Interviewer: The target is a YbjN domain-containing protein from the Terrabacteria group, with this sequence: MCPISAPESKRLAIAEFITRANYGMMIGNFELDFSDGEIRYKTGIDVEGDKLTSALINHLVYANLTMMDEYLPGIRAVIENNVFPQDAIAQIEQ
The starting binder, a minibinder of 84 residues, reads: MSDDSDLVVKRVEYYPEKADGERSYIFKITTNRSRIIVEIIFNINGSSPGSVTVSIINLPFGLSEEARQIILREILEKLAKLES

Computed backbone of the complex, before any changes:
Amino acid sequence: MCPISAPESKRLAIAEFITRANYGMMIGNFELDFSDGEIRYKTGIDVEGDKLTSALINHLVYANLTMMDEYLPGIRAVIENNVFPQDAIAQIEQ
Amino acid sequence: MSDDSDLVVKRVEYYPEKADGERSYIFKITTNRSRIIVEIIFNINGSSPGSVTVSIINLPFGLSEEARQIILREILEKLAKLES
Repeated sequence: MCPISAPESKRLAIAEFITRANYGMMIGNFELDFSDGEIRYKTGIDVEGDKLTSALINHLVYANLTMMDEYLPGIRAVIENNVFPQDAIAQIEQ
Repeated sequence: MSDDSDLVVKRVEYYPEKADGERSYIFKITTNRSRIIVEIIFNINGSSPGSVTVSIINLPFGLSEEARQIILREILEKLAKLES
């Protein structure tokens, strides 16, 4: 198993990074598990008895693939290259 | 990352799991560079889904749009079969 995870020393920096990234997102958000450093991107929808269509599933999965891929370089910069979260976000969101 | 066009999907495997009140599917997508894990959870209320959550746990670098569409198509096709 090779999930992205933040070492303990980087969890607060990653928390700042994902908080900055999540602000303004229309669909989904990044999550950080502080107990083990796992980072994931989650999308979801509550249909409440309405029909769950393939178009809805398509959008949820596509957003997941796109957002995780777009922000992963910033996550790695914070963890692996000691880049400050503000700078990593600026590199991604220019 | 400049080599995004080199990422090729080789195999898509899926593992249905059931628990009380939910059905989940773990998709393991093997590429020429890495393995992607996508978890899709349906929270069931009676006979219909109440909500659905998608989580991506391991994503390769530089996923091209073509690769994204291949992955998406494979997932949707497998889900249509399993949920039909």
Which part of the target is the site, and how firm is what you tell me?

Designer: The site combines the target's strand residues Glu38 to Asp46, helix residues from Ser54 to Arg76, and loop residues including Met1 to Ile4, Val47, Glu48 and Leu52. Every structure and every binding effect we discuss is inferred by computation; none is observed. The starting design has no reliably predicted placement, so I can't say what its residues touch.

Interviewer: Take the binder's loop first: Asn58Tyr with Leu59Asn. One adds an aromatic ring, the other swaps a greasy side chain for a polar one. Are they predicted to strengthen or weaken the complex with the target?

Designer: Neither; the prediction is about level, and the working design stays. The candidate's placement is also unreliable, so no contacts explain the result.

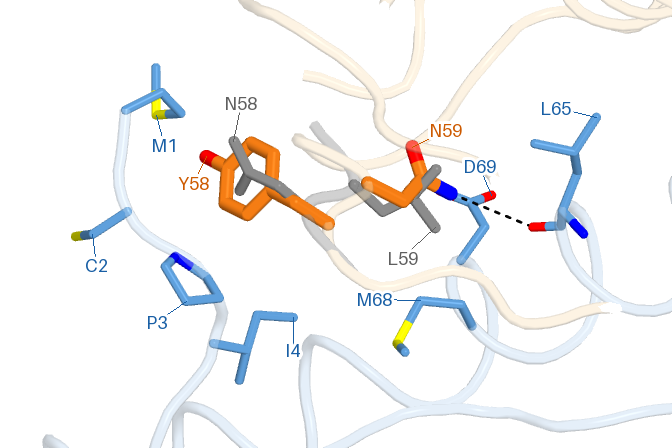
Close-up of Asn58Tyr and Leu59Asn near target residues Met1, Cys2, Pro3, Ile4, Leu65, Met68 and Asp69, with the old side chains gray, the new ones orange and the target's residues blue. Only one of the repeated predictions is pictured each time, with dashes for its possible hydrogen bonds; some don't hold up in repeat predictions, and the text doesn't count them.

Interviewer: Next, Val54Ser in the binder's fourth strand, with Leu59Tyr in the loop. The old contacts are again unknown. What consequence do you expect for binding?

Designer: None to speak of: predicted binding is about unchanged, and the working design stays. Serine is smaller and more polar than valine, but without a dependable pose I can't say what either change does at the interface.

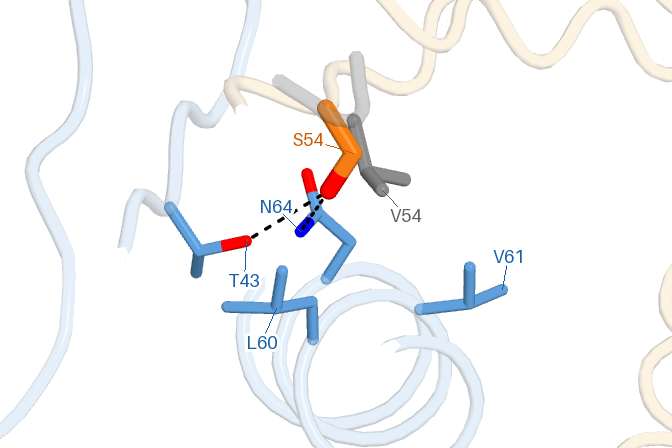
Close-up of Val54Ser with target residues Thr43, Leu60, Val61 and Asn64.

Interviewer: The same strand position takes a charge in Val54Arg, alongside Leu72Thr in the first helix. Neither old residue has a known contact. Could you say whether the binder is now predicted to attach better than before?

Designer: No, it is predicted to attach less well, so the working design stays. A long, charged side chain may suit position 54 poorly, but the two substitutions come together and the pose is uncertain, so that is only a guess.

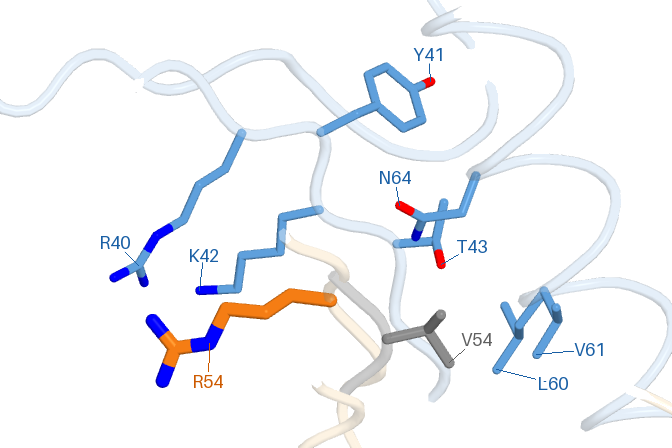
Close-up of Val54Arg with target residues Arg40, Tyr41, Lys42, Thr43, Leu60, Val61 and Asn64.

Interviewer: Now Ser55Asp, which adds a negative charge on the fourth strand, and Asn58Gln, which lengthens a polar loop side chain. Contacts are unknown for both. Does this make a better binder?

Designer: It's predicted to be no different, and the working design is kept. Target Arg40 and Lys42 could in principle attract an aspartate, but no trustworthy contact shows that happening.

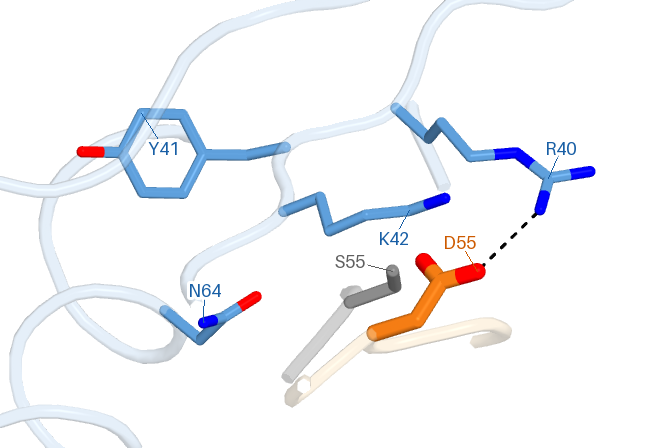
Close-up of Ser55Asp with target residues Arg40, Tyr41, Lys42 and Asn64.

Interviewer: Val52Tyr puts a ring on the strand, and Phe61Leu removes one from the loop. We don't know what the old pair touches. Stronger or weaker?

Designer: Neither, by prediction. The working design stays, and the contacts remain too uncertain to explain why.

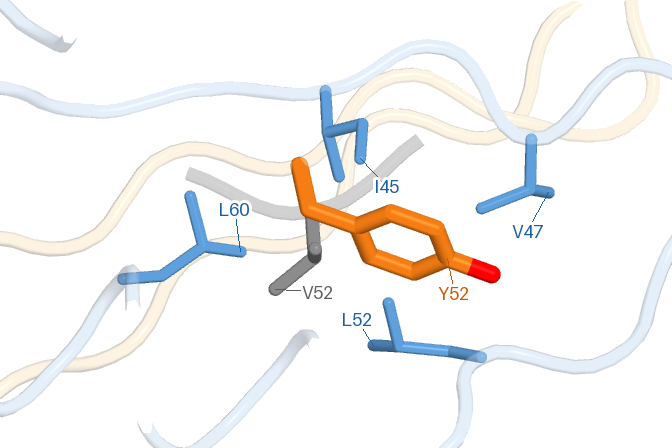
Close-up of Val52Tyr with target residues Ile45, Val47, Leu52 and Leu60.

Interviewer: In the first helix, Ile71Leu is a mild change and Leu76Glu a drastic one, greasy to charged. With the old contacts unresolved, what is the consequence for binding?

Designer: Predicted binding is about the same, so nothing is carried forward. Nothing in the model tells us how the glutamate is tolerated.

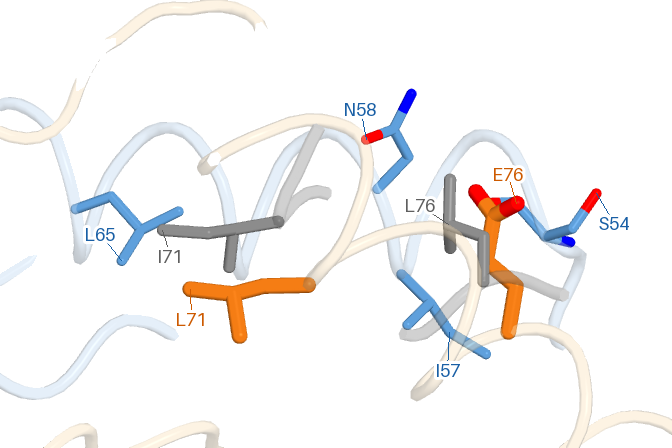
Close-up of Leu76Glu and Ile71Leu with target residues Ser54, Ile57, Asn58 and Leu65.

Interviewer: Phe61Leu returns, now with Glu65Gln, which removes a negative charge from the helix. Contacts are unknown here too. Does the binder attach better than before?

Designer: About as before, according to the prediction. The working design stays, with no reliable contacts to interpret.

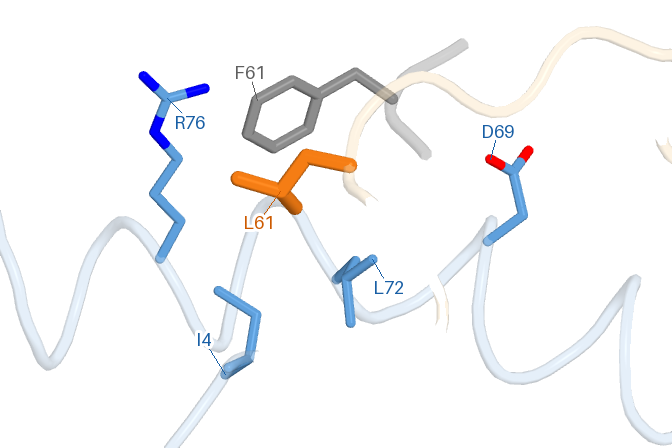
Close-up of Phe61Leu with target residues Ile4, Asp69, Leu72 and Arg76.

Interviewer: Asn58Tyr is also back, paired with Leu72Asn, a polar replacement in the helix. The old contacts are still undefined. A better binder?

Designer: No different, as far as the model can tell, and the working design holds. Leu72 went to threonine in a candidate predicted to be worse; asparagine, in other company, costs nothing visible.

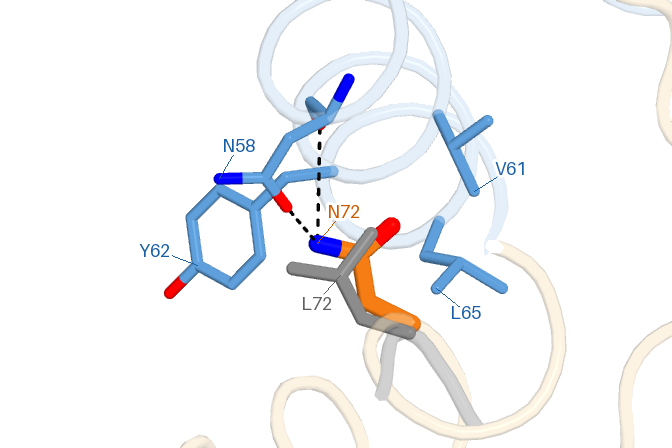
Close-up of Leu72Asn with target residues Asn58, Val61, Tyr62 and Leu65.

Interviewer: Pro49Glu adds a charge at the start of the fourth strand, and Leu59Met keeps the loop greasy. Neither position has a known partner. Does the complex gain or lose strength?

Designer: Neither is predicted. The working design stays, and the uncertain pose offers no reason.

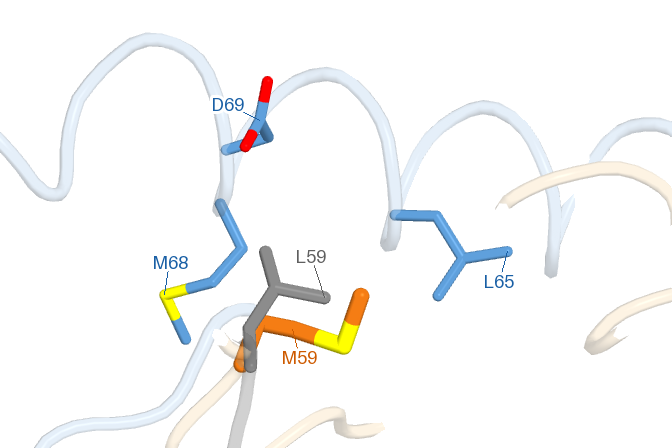
Close-up of Leu59Met with target residues Leu65, Met68 and Asp69.

Interviewer: Thr53Gln lengthens a polar strand side chain, while Phe61Ser strips the ring from the loop. Again we lack the old contacts. What happens to binding?

Designer: It is predicted to stay about the same, as is the working design. Phe61 has now become leucine and serine without a visible effect, though always with a partner substitution.

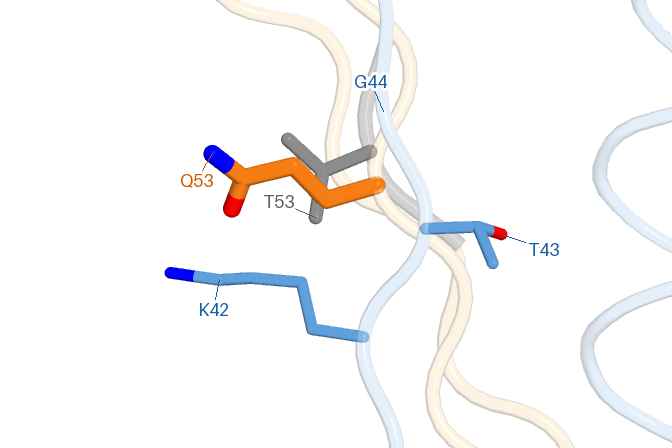
Close-up of Thr53Gln with target residues Lys42, Thr43 and Gly44.

Interviewer: Pro49Phe brings a large aromatic side chain to the strand, and Leu63Gln a polar one to the loop. Old contacts: unknown. Is attachment better than before?

Designer: No, about as before in the prediction. The working design stays, and the contacts can't tell us why.

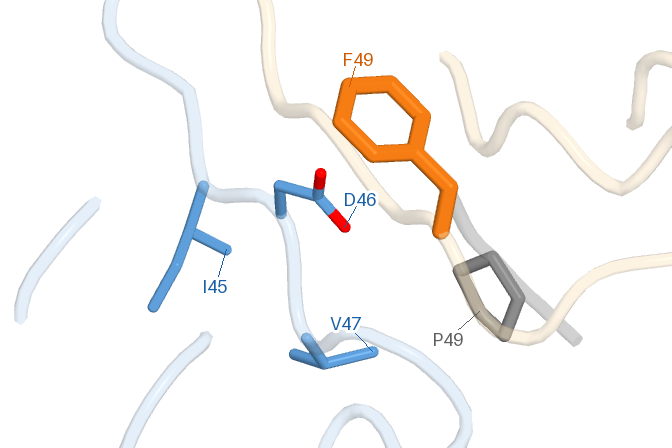
Close-up of Pro49Phe with target residues Ile45, Asp46 and Val47, the old binder being laid onto the new pose.

Interviewer: Phe61Tyr adds a hydroxyl in the loop, and Arg68Asp reverses a charge in the helix. What they touch is unknown. Does that improve the binder?

Designer: It's predicted to be no different, so the working design stays. A charge reversal can matter a great deal beside a charged partner, but the model doesn't place this one dependably.

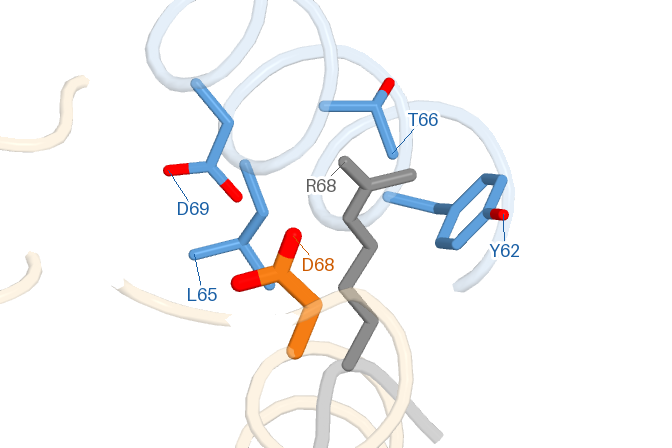
Close-up of Arg68Asp with target residues Tyr62, Leu65, Thr66 and Asp69.

Interviewer: Pro49Val puts a modest greasy side chain on the strand, and Glu83Ile replaces a charge near the end of the helix. The old contacts are unresolved. Stronger or weaker?

Designer: Stronger, and plainly so by prediction; both substitutions enter the working design. Val49 now rests against target Val47, while Ile83 has no lasting contact with the target. Greasy contact at 49 probably helps, but phenylalanine there brought no gain, so greasiness alone isn't the explanation.

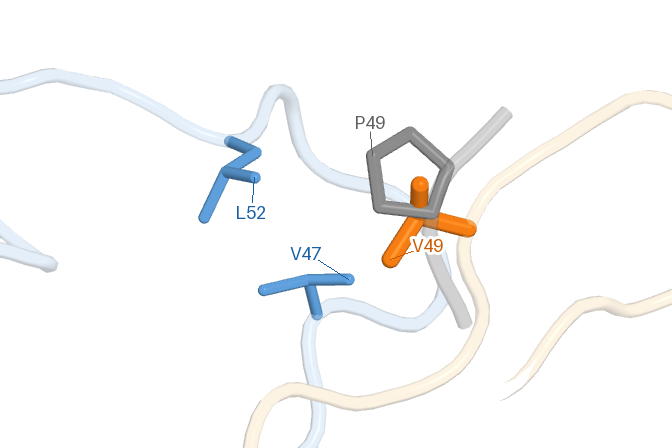
Close-up of Pro49Val with target residues Val47 and Leu52.

Interviewer: Gly62Arg and Arg68Lys come next. In the working design, Gly62's backbone hydrogen-bonds to target Asp69, and Arg68 forms a salt bridge with that same aspartate. What consequence do you predict?

Designer: Much stronger binding, a large predicted gain, and both are carried forward. Arg62 adds its own salt bridge to Asp69, hydrogen-bonds to that residue's backbone, and lies against Leu72 and Pro73. Lys68 keeps its salt bridge and touches target Tyr62 and Leu65. Extra positive charge around Asp69 is the likely reason, though the pair can't be separated.

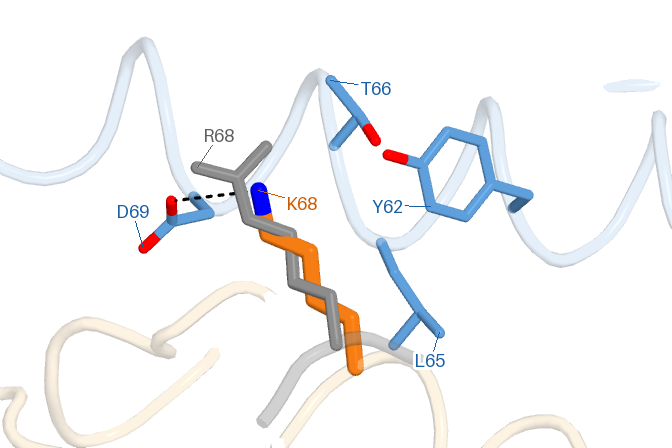
Close-up of Arg68Lys with target residues Tyr62, Leu65, Thr66 and Asp69.

Interviewer: Asn58Ala comes alone. Asn58 leans on target Pro3, and its backbone pairs with Ile39. Could you say whether losing the polar side chain makes the binder attach better?

Designer: Yes, it is predicted to attach better, and alanine joins the working design. The backbone pairing survives, and Ala58 nestles against Ile39 and Met68. A small, nonpolar side chain probably suits those greasy neighbours. Nearby, the binder's Ser55 gains a hydrogen bond to target Arg40.

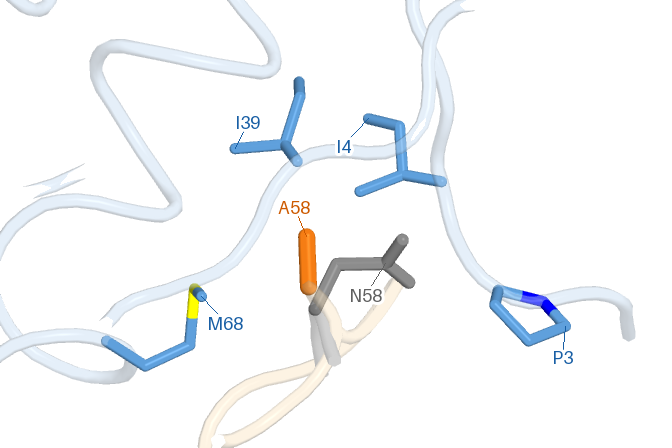
Close-up of Asn58Ala with target residues Pro3, Ile4, Ile39 and Met68.

Interviewer: Ile56Thr and Ile57Pro alter the fourth strand. Ile56 lies against target Asn64 and Met68, and its backbone bonds to Tyr41 and Asn64; Ile57 covers Pro3, Glu38 and Arg40. Is this a better binder?

Designer: A worse one, by prediction, so the working design stays. Thr56 keeps the backbone bonds and adds a side-chain bond to Asn64, but loses Met68. Pro57 only grazes its neighbours. Lost greasy contact is the likely cost, shared between the two in some unknown proportion.

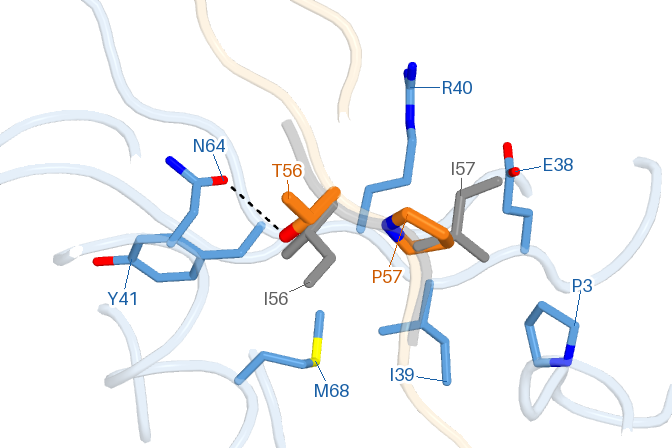
Close-up of Ile56Thr and Ile57Pro with target residues Pro3, Glu38, Ile39, Arg40, Tyr41, Asn64 and Met68.

Interviewer: Val54Leu and Ser55Glu. Val54 touches target Leu60, Val61 and Asn64, with backbone bonds to Thr43 and Asn64; Ser55 hydrogen-bonds to Arg40 and rests on Lys42. Does the pair strengthen the complex?

Designer: It is predicted to weaken it, and the working design stays. Glu55 gains salt bridges to Arg40 and Lys42, but sits near target Glu31, a like charge. Leu54 loses both contacts with Asn64. The new salt bridges apparently don't repay the losses, though the pair leaves the blame unassigned.

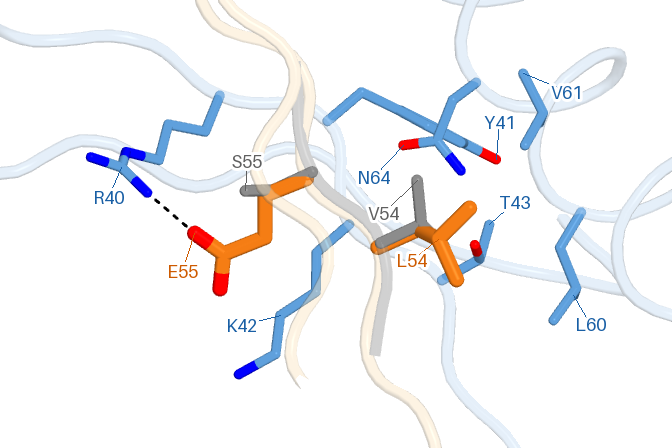
Close-up of Val54Leu and Ser55Glu with target residues Arg40, Tyr41, Lys42, Thr43, Leu60, Val61 and Asn64.

Interviewer: So which design comes out best?

Designer: The one completed by Asn58Ala, which also carries Pro49Val, Glu83Ile, Gly62Arg and Arg68Lys. It is predicted to bind far better than the start, with a confidently modelled interface. Its sequence is: MSDDSDLVVKRVEYYPEKADGERSYIFKITTNRSRIIVEIIFNINGSSVGSVTVSIIALPFRLSEEAKQIILREILEKLAKLIS

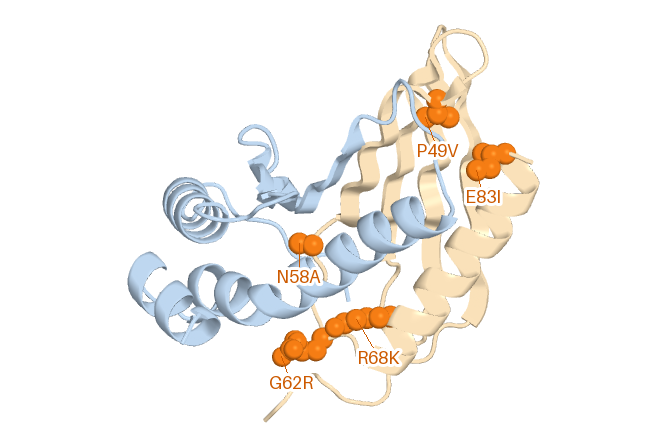
The whole final complex, with the target pale blue, the binder pale orange, and the side chains that differ from the start as orange spheres.

Interviewer: What, then, does this target want from a binder?

Designer: The predictions favor a binder strand running along the target's own strand, with backbone pairing from binder residues 50, 52, 54, 56 and 58 to the target's stretch from Ile39 to Glu48. Positions 52, 54, 56 and 57 carry greasy side chains in the best design. Avoid combining threonine at 56 with proline at 57, and be wary of arginine at 54. Valine fits at 49, and small, nonpolar alanine at 58 has the clearest support, having been tried alone.

Around target Asp69, they favor positive charge at 62 and 68, though that gain belongs to the pair. At 55, serine serves well; an acid there finds basic partners but shows no predicted benefit. On the helix, Leu72 and Leu76 cover target residues such as Val61 and Ile57, yet polar replacements there were often neutral while the pose was uncertain, so their importance remains open. Whether any of these designs really binds is unknown.